# Mutating a minibinder against a bacterial glyoxalase

A phenylalanine on one strand of the glyoxalase from Telmatospirillum siberiense stood out at the binding site, with two helices of a 64-residue minibinder gathered around its ring.

Target sequence, possibly one domain of the protein: MRILNILVRRYLPLDRFDETVAFHETLIGQKARLRFDYPQHQLKLAQVASILFIGGTEASLAPFIATQATFLVDDIQAFAVHLPAIGAEVLEAPKPVPTGWNMLVRHPDGMRVEYVEHRDKHPADRLPDEVYPERVFT

Starting binder: VNADLVDIVEEQVYEEIEEDPDADSDDLIYLAYSIVEFIGFYMGFDDDESEELEELFKKIRSLR

The two are predicted to dock like this:
Amino acid sequence: MRILNILVRRYLPLDRFDETVAFHETLIGQKARLRFDYPQHQLKLAQVASILFIGGTEASLAPFIATQATFLVDDIQAFAVHLPAIGAEVLEAPKPVPTGWNMLVRHPDGMRVEYVEHRDKHPADRLPDEVYPERVFT
Amino acid sequence: VNADLVDIVEEQVYEEIEEDPDADSDDLIYLAYSIVEFIGFYMGFDDDESEELEELFKKIRSLR
Repeated sequence: MRILNILVRRYLPLDRFDETVAFHETLIGQKARLRFDYPQHQLKLAQVASILFIGGTEASLAPFIATQATFLVDDIQAFAVHLPAIGAEVLEAPKPVPTGWNMLVRHPDGMRVEYVEHRDKHPADRLPDEVYPERVFT
Repeated sequence: VNADLVDIVEEQVYEEIEEDPDADSDDLIYLAYSIVEFIGFYMGFDDDESEELEELFKKIRSLR
């Protein structure tokens, strides 16, 4: 079982969204790969590299705000067994969604993380999933 | 929520085709998956919405 990608969620007021996204595009040297408005729900979304920016009002952000990251994984069922054994709590068990399966987990430090498995695994599932176990950190 | 999400996914895919003519169907489906995942938890999915999204993914794969 492997973590393929990690997306950090950054929640923002609507009036700070555009400037914050632009700052990170310039800093990172990449344009947002996903950017759209969802005005029916008072949300704006953008992804720059591994950062998911979610802009909204206090009310529109309320369902999302407790979730701090999304971990893309190769085998969500294996993680559902493993995580409780190492001190995490599965808040919502793996369930089917159109893209595959997701579950909600609280890590021992209190971090809430959405775990996602894609039904169709793809090389564009970002970050060096094939090198995570072998990555050398200095 | 239902029709809005499908429309958003399709709109973003067509915008990506205009912005990156070299994007293949795998790149486009990854974009579609990202949109569904980022807001789908908040909205939930009923059987009709799930079926519409799965048909849209098939359509996206056939664009290239």

All structures and outcomes here were computed, so effects on binding are informed guesses rather than measurements.

That ring was target Phe36. The binder's second helix lay across it and neighbouring strands, while the third reached the target's Pro98, Thr99 and Asp120. Each trial mutated the running best binder, initially the starting design.

## Trial 1: Asp4 to Met, Met43 to Lys

Asp4, in the first helix, grazed target Tyr38, while Met43, in the second, rested against target Tyr38 and His41. The pair scored below the running best and was dropped. No reliable pose emerged. A charge may have suited those rings poorly, but neither mutation was tested alone.

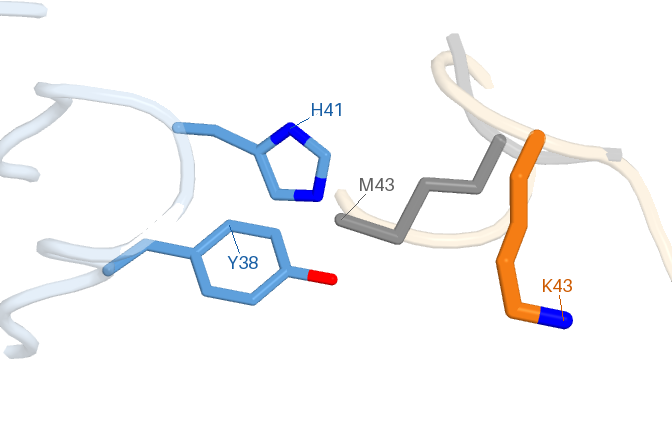
Met43 to Lys near target Tyr38 and His41, with the old side chain gray, the new one orange and target residues blue. These views use one predicted model apiece and draw its polar contacts as dashes; only those that persist from model to model count as bonds in the text.

## Trial 2: Phe45 to Tyr

Phe45, in the loop after the second helix, lay against target Pro98. The mutant scored level with the running best and was not kept. Tyrosine held the same contact, and small gains elsewhere brought no clear benefit.

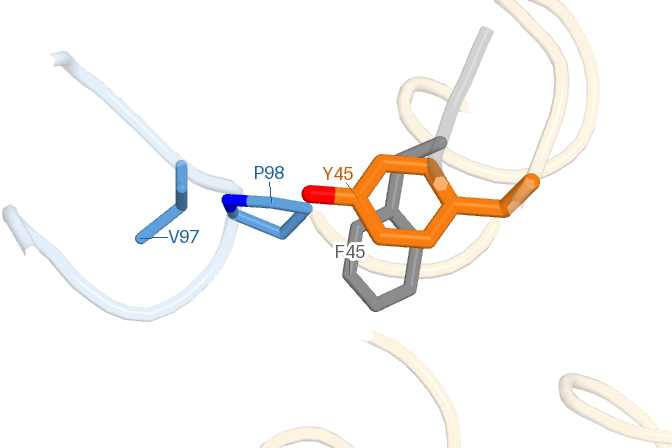
Phe45 to Tyr beside target Val97 and Pro98.

## Trial 3: Asp26 to Ser, Phe45 to Leu

Asp26, early in the second helix, hydrogen-bonded to target His122, and Phe45 touched target Pro98. Predicted binding hardly changed, so the running best stayed. Serine only brushed the histidine while leucine still met the proline, suggesting that neither the hydrogen bond nor the ring was essential here.

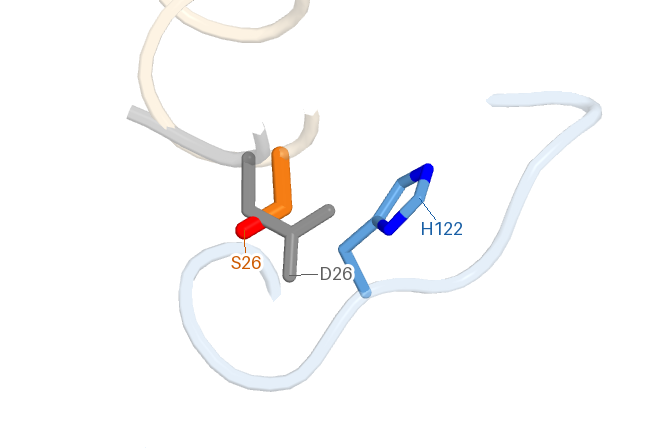
Asp26 to Ser beside target His122.

## Trial 4: Glu37 to Asp, Phe41 to Glu

In the second helix, Glu37 hydrogen-bonded to target Thr99 and His118 and touched Val116. Phe41 barely reached target Asn102, Leu104 and Glu114. This design scored far above the running best and replaced it.

The shorter Asp37 kept both hydrogen bonds. Glu41 formed a salt bridge with target Arg9 and leaned on Phe64, despite the like charge of Glu114 nearby. Trading an underused ring for a charge pair plausibly helped, although the mutations' contributions could not be separated.

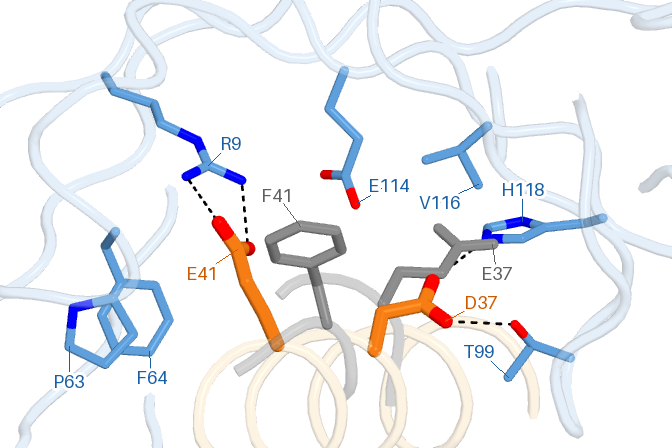
Glu37 to Asp and Phe41 to Glu among target Arg9, Phe64, Thr99, Glu114 and His118.

## Trial 5: Ile35 to Met

Ile35, in the second helix, sat against target Phe36. The mutant was a poorer predicted binder than the running best and was set aside. Methionine still reached the ring, but binder Phe38 lost touch with target Lys44, hinting at a small packing shift.

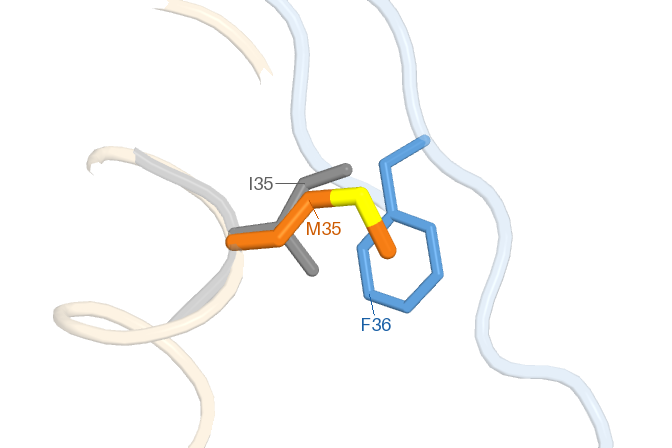
Ile35 to Met against target Phe36.

## Trial 6: Phe45 to Tyr

The loop's Phe45 still touched target Pro98, now with Asp37 and Glu41 in the binder. This time tyrosine scored above the running best and was carried forward. It covered target Val97 as well as Pro98. Given trial 2, its benefit apparently depended on the surrounding sequence.

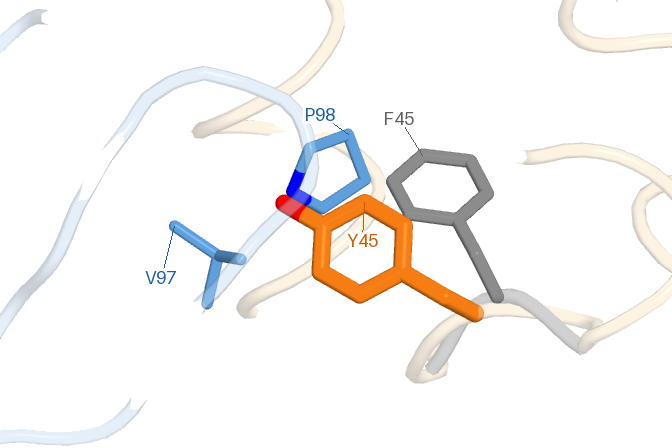
Phe45 to Tyr at target Val97 and Pro98.

## Trial 7: Ile35 to Met, Phe38 to Ile

Ile35 touched target Phe36, while Phe38, midway along the same helix, nestled among target Phe36, Leu43, Leu45, Ile54 and Phe64. The pair was expected to be a much weaker binder than the running best, which stood. Met35 kept its contact, but Ile38 reached only target Leu45, Leu52 and Phe64. The smaller, branched side chain probably underfilled this hydrophobic pocket, though Met35 may also have contributed.

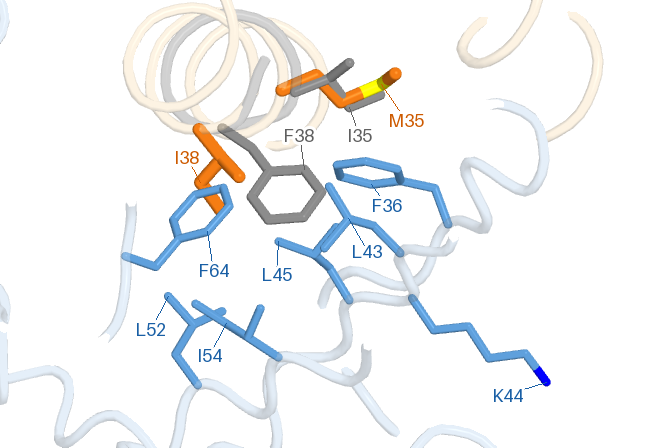
Ile35 to Met and Phe38 to Ile among target Phe36, Leu43, Leu45, Leu52 and Phe64.

## Trial 8: Phe38 to Ile, Arg61 to Lys

Phe38 occupied that pocket, and Arg61, in the third helix, formed a salt bridge with target Asp120. The design scored far below the running best and was discarded. Lysine preserved the bridge, whereas isoleucine touched just target Leu45 and Leu52, making the pocket the likelier cause.

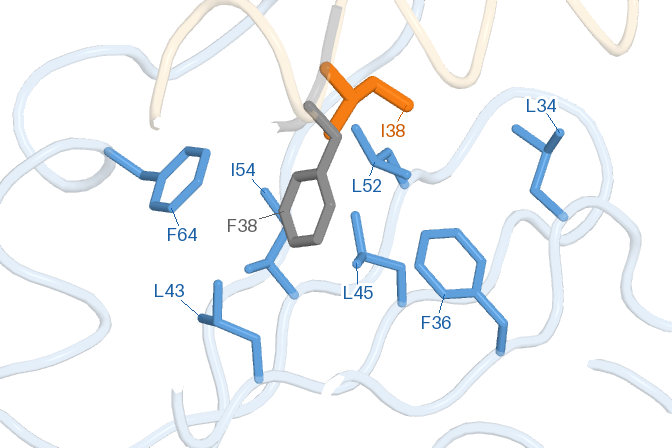
Phe38 to Ile among target Phe36, Leu45, Leu52 and Phe64.

## Trial 9: Glu41 to Tyr, Tyr45 to His

Glu41 paired with target Arg9, and Tyr45 covered target Val97 and Pro98. Mutating both gave a far poorer predicted binder, leaving the running best in place. The complex could not be modelled with confidence. Losing the acid and shrinking the loop's ring could each have mattered.

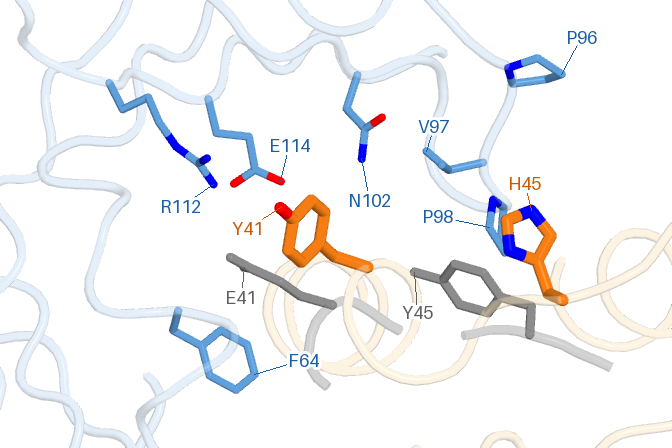
Glu41 to Tyr and Tyr45 to His near target Phe64, Val97, Pro98 and Glu114.

## Trial 10: Tyr33 to His, Phe57 to Ile

Tyr33, in the second helix, lay against target Thr99 and His118 and hydrogen-bonded to Asp120. Phe57, in the third, touched target Thr99. The pair scored far below the running best and was dropped. His33 bonded to target His118 instead of Asp120, and Ile57 left Thr99, so the smaller side chains may have covered this patch less well.

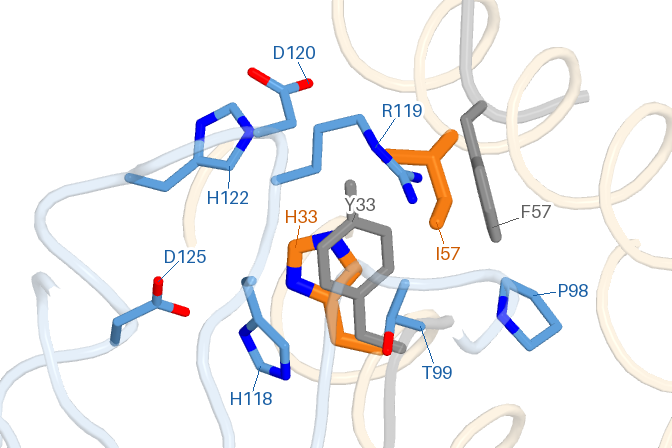
Tyr33 to His and Phe57 to Ile near target Thr99, His118 and Asp120.

## Trial 11: Ile29 to Leu, Phe38 to Asn

Ile29, in the second helix, skimmed target Asp120, and Phe38 filled the pocket. A much weaker binder was predicted, and the running best remained. Leu29 merely grazed target His122. Asn38 hydrogen-bonded to target Arg9 and Thr70 and touched Leu52, which probably could not repay the lost hydrophobic packing.

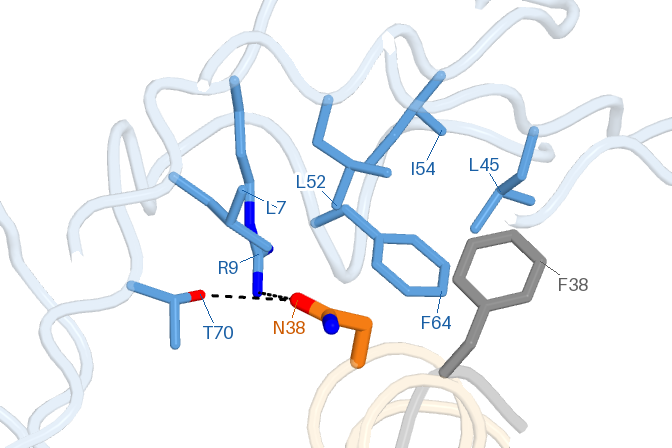
Phe38 to Asn near target Arg9, Leu52 and Thr70.

## Trial 12: Phe38 to Met

Here Phe38, wedged between target Phe36, Phe64 and their aliphatic neighbours, changed alone. Methionine scored far below the running best and was not kept. No trustworthy pose was found. Alongside the isoleucine and asparagine results, this suggested that the pocket needed the ring's bulk and flat shape, beyond hydrophobicity alone.

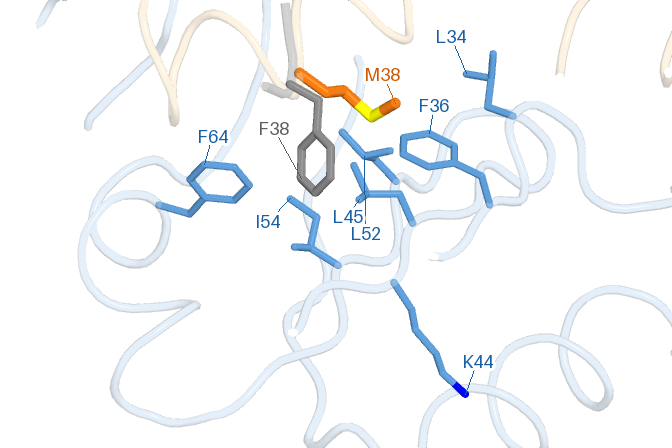
Phe38 to Met among target Phe36, Leu45, Ile54 and Phe64.

## Trial 13: Arg61 to Lys

Arg61 rested on target Asp120 and paired with its charge. The mutant scored about even with the running best, which was retained. Lysine made the same contacts, so either positive side chain seemed adequate. This pointed to Phe38 to Ile as the main liability in trial 8.

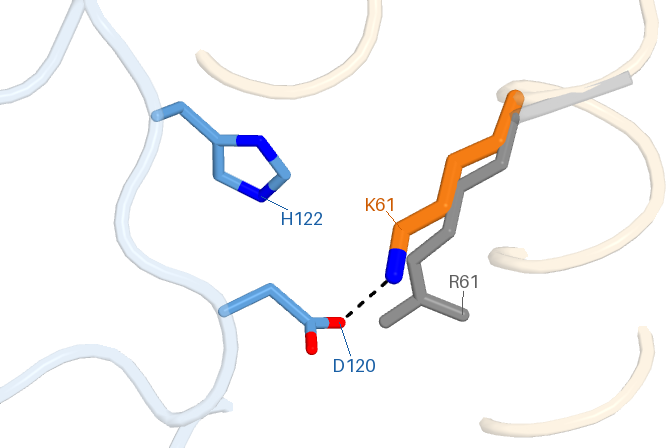
Arg61 to Lys near target Asp120 and His122.

## Trial 14: Asp26 to Ala, Ser34 to Met

Asp26 now touched target Pro123, while Ser34, further along the second helix, met target Leu34. The pair was a better predicted binder and became the running best. Ala26 settled against target His122, and Met34 extended to target Leu52 while keeping Leu34. A longer nonpolar side chain plausibly suited those leucines, though alanine, which favors helices, may also have helped.

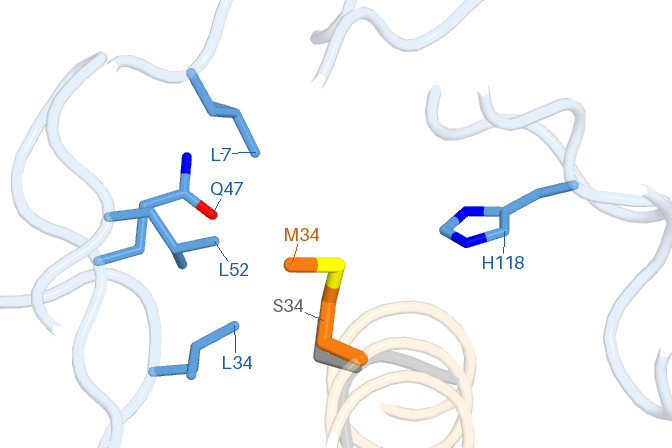
Ser34 to Met near target Leu34 and Leu52.

## Trial 15: Ile8 to Ala, Phe38 to Ile

Ile8, in the first helix, touched target Phe36 and Tyr38, and Phe38 held the pocket. This design scored far below the running best and was discarded. Alanine retained both partners, but Ile38 lost target Phe36, Leu43 and Lys44, and binder Met34 slipped off target Leu52. The missing ring was again the likely cause.

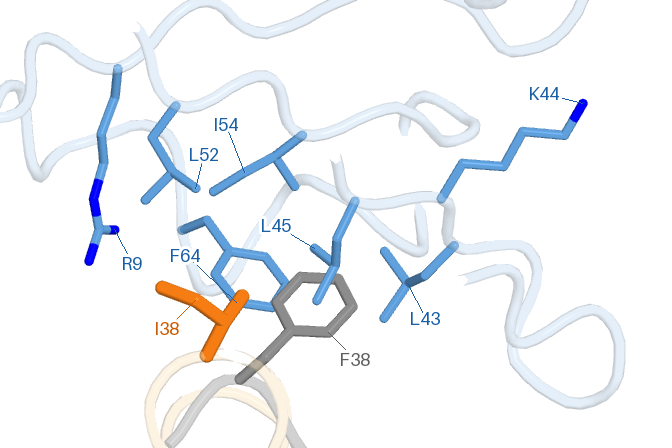
Phe38 to Ile among target Leu43, Lys44, Leu45, Leu52 and Phe64.

## Trial 16: Ile29 to Leu, Ile35 to Met

Ile29 now rested on target Asp120, and Ile35 on target Phe36. Predicted binding was essentially unchanged, so neither mutation was adopted. Both replacements kept their partners. Binder Phe38 lost target Lys44 as in trial 5, so that loss alone did not explain the earlier drop.

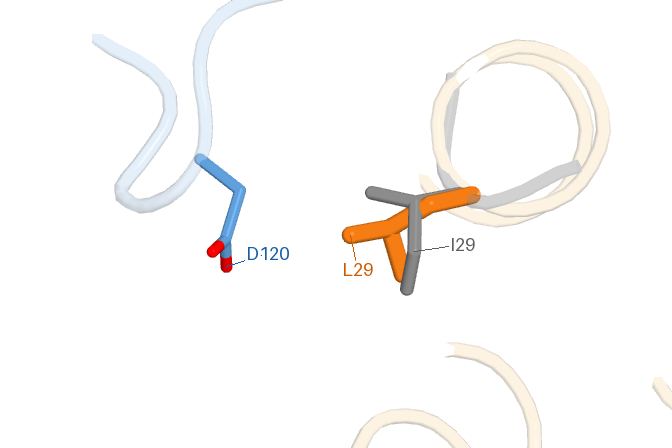
Ile29 to Leu beside target Asp120.

## Trial 17: Ile39 to Pro, Glu41 to Lys

Ile39, in the second helix, touched target Phe36 and Tyr38, and Glu41 bridged to target Arg9. The mutant was expected to bind far more weakly than the running best and was dropped. Lys41 paired with target Glu114 instead, while Pro39 and binder Ile8 and Phe38 all lost target Phe36. Proline may have distorted the helix, so the charge reversal could not be judged separately.

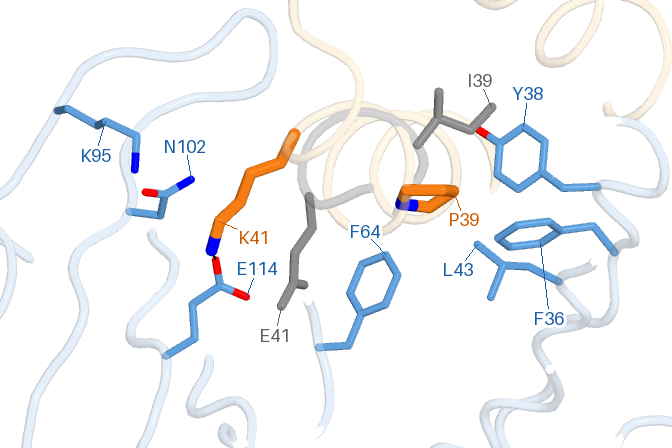
Ile39 to Pro and Glu41 to Lys near target Phe36, Tyr38 and Glu114.

## The final design

The best design came from trial 14 and carried Ala26, Met34, Asp37, Glu41 and Tyr45. It scored far above the start, with a confidently predicted interface.

Final binder: VNADLVDIVEEQVYEEIEEDPDADSADLIYLAYMIVDFIGEYMGYDDDESEELEELFKKIRSLR

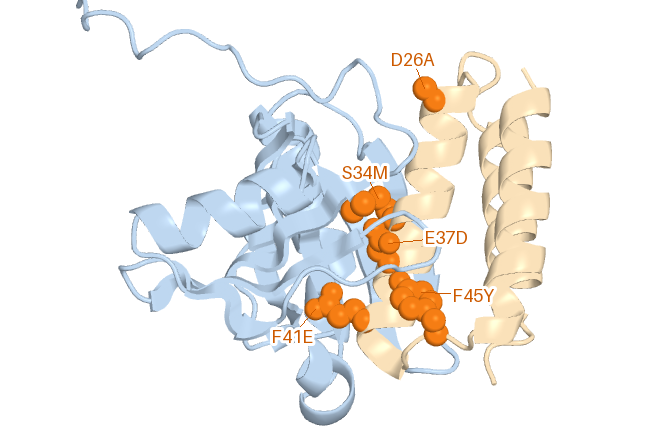
The final complex, with the target pale blue, the binder pale orange and side chains that differ from the start as orange spheres.

## What this target wants

The predictions favored a hydrophobic centre on the binder's second helix: Phe38 in the pocket between target Phe36 and Phe64, with Ile35 and Ile39 against Phe36 and Met34 reaching Leu52. Around it they favored Asp37 bonding to target Thr99 and His118, Glu41 facing target Arg9, and Tyr45 over target Val97 and Pro98. Binder position 61 accepted arginine or lysine opposite target Asp120.

Above all, they argued against replacing Phe38 with a smaller or polar side chain. Less certainly, because these mutations came in pairs, they disfavored proline at 39, losing the acid at 41, lysine at 43, and shrinking Tyr33 and Phe57.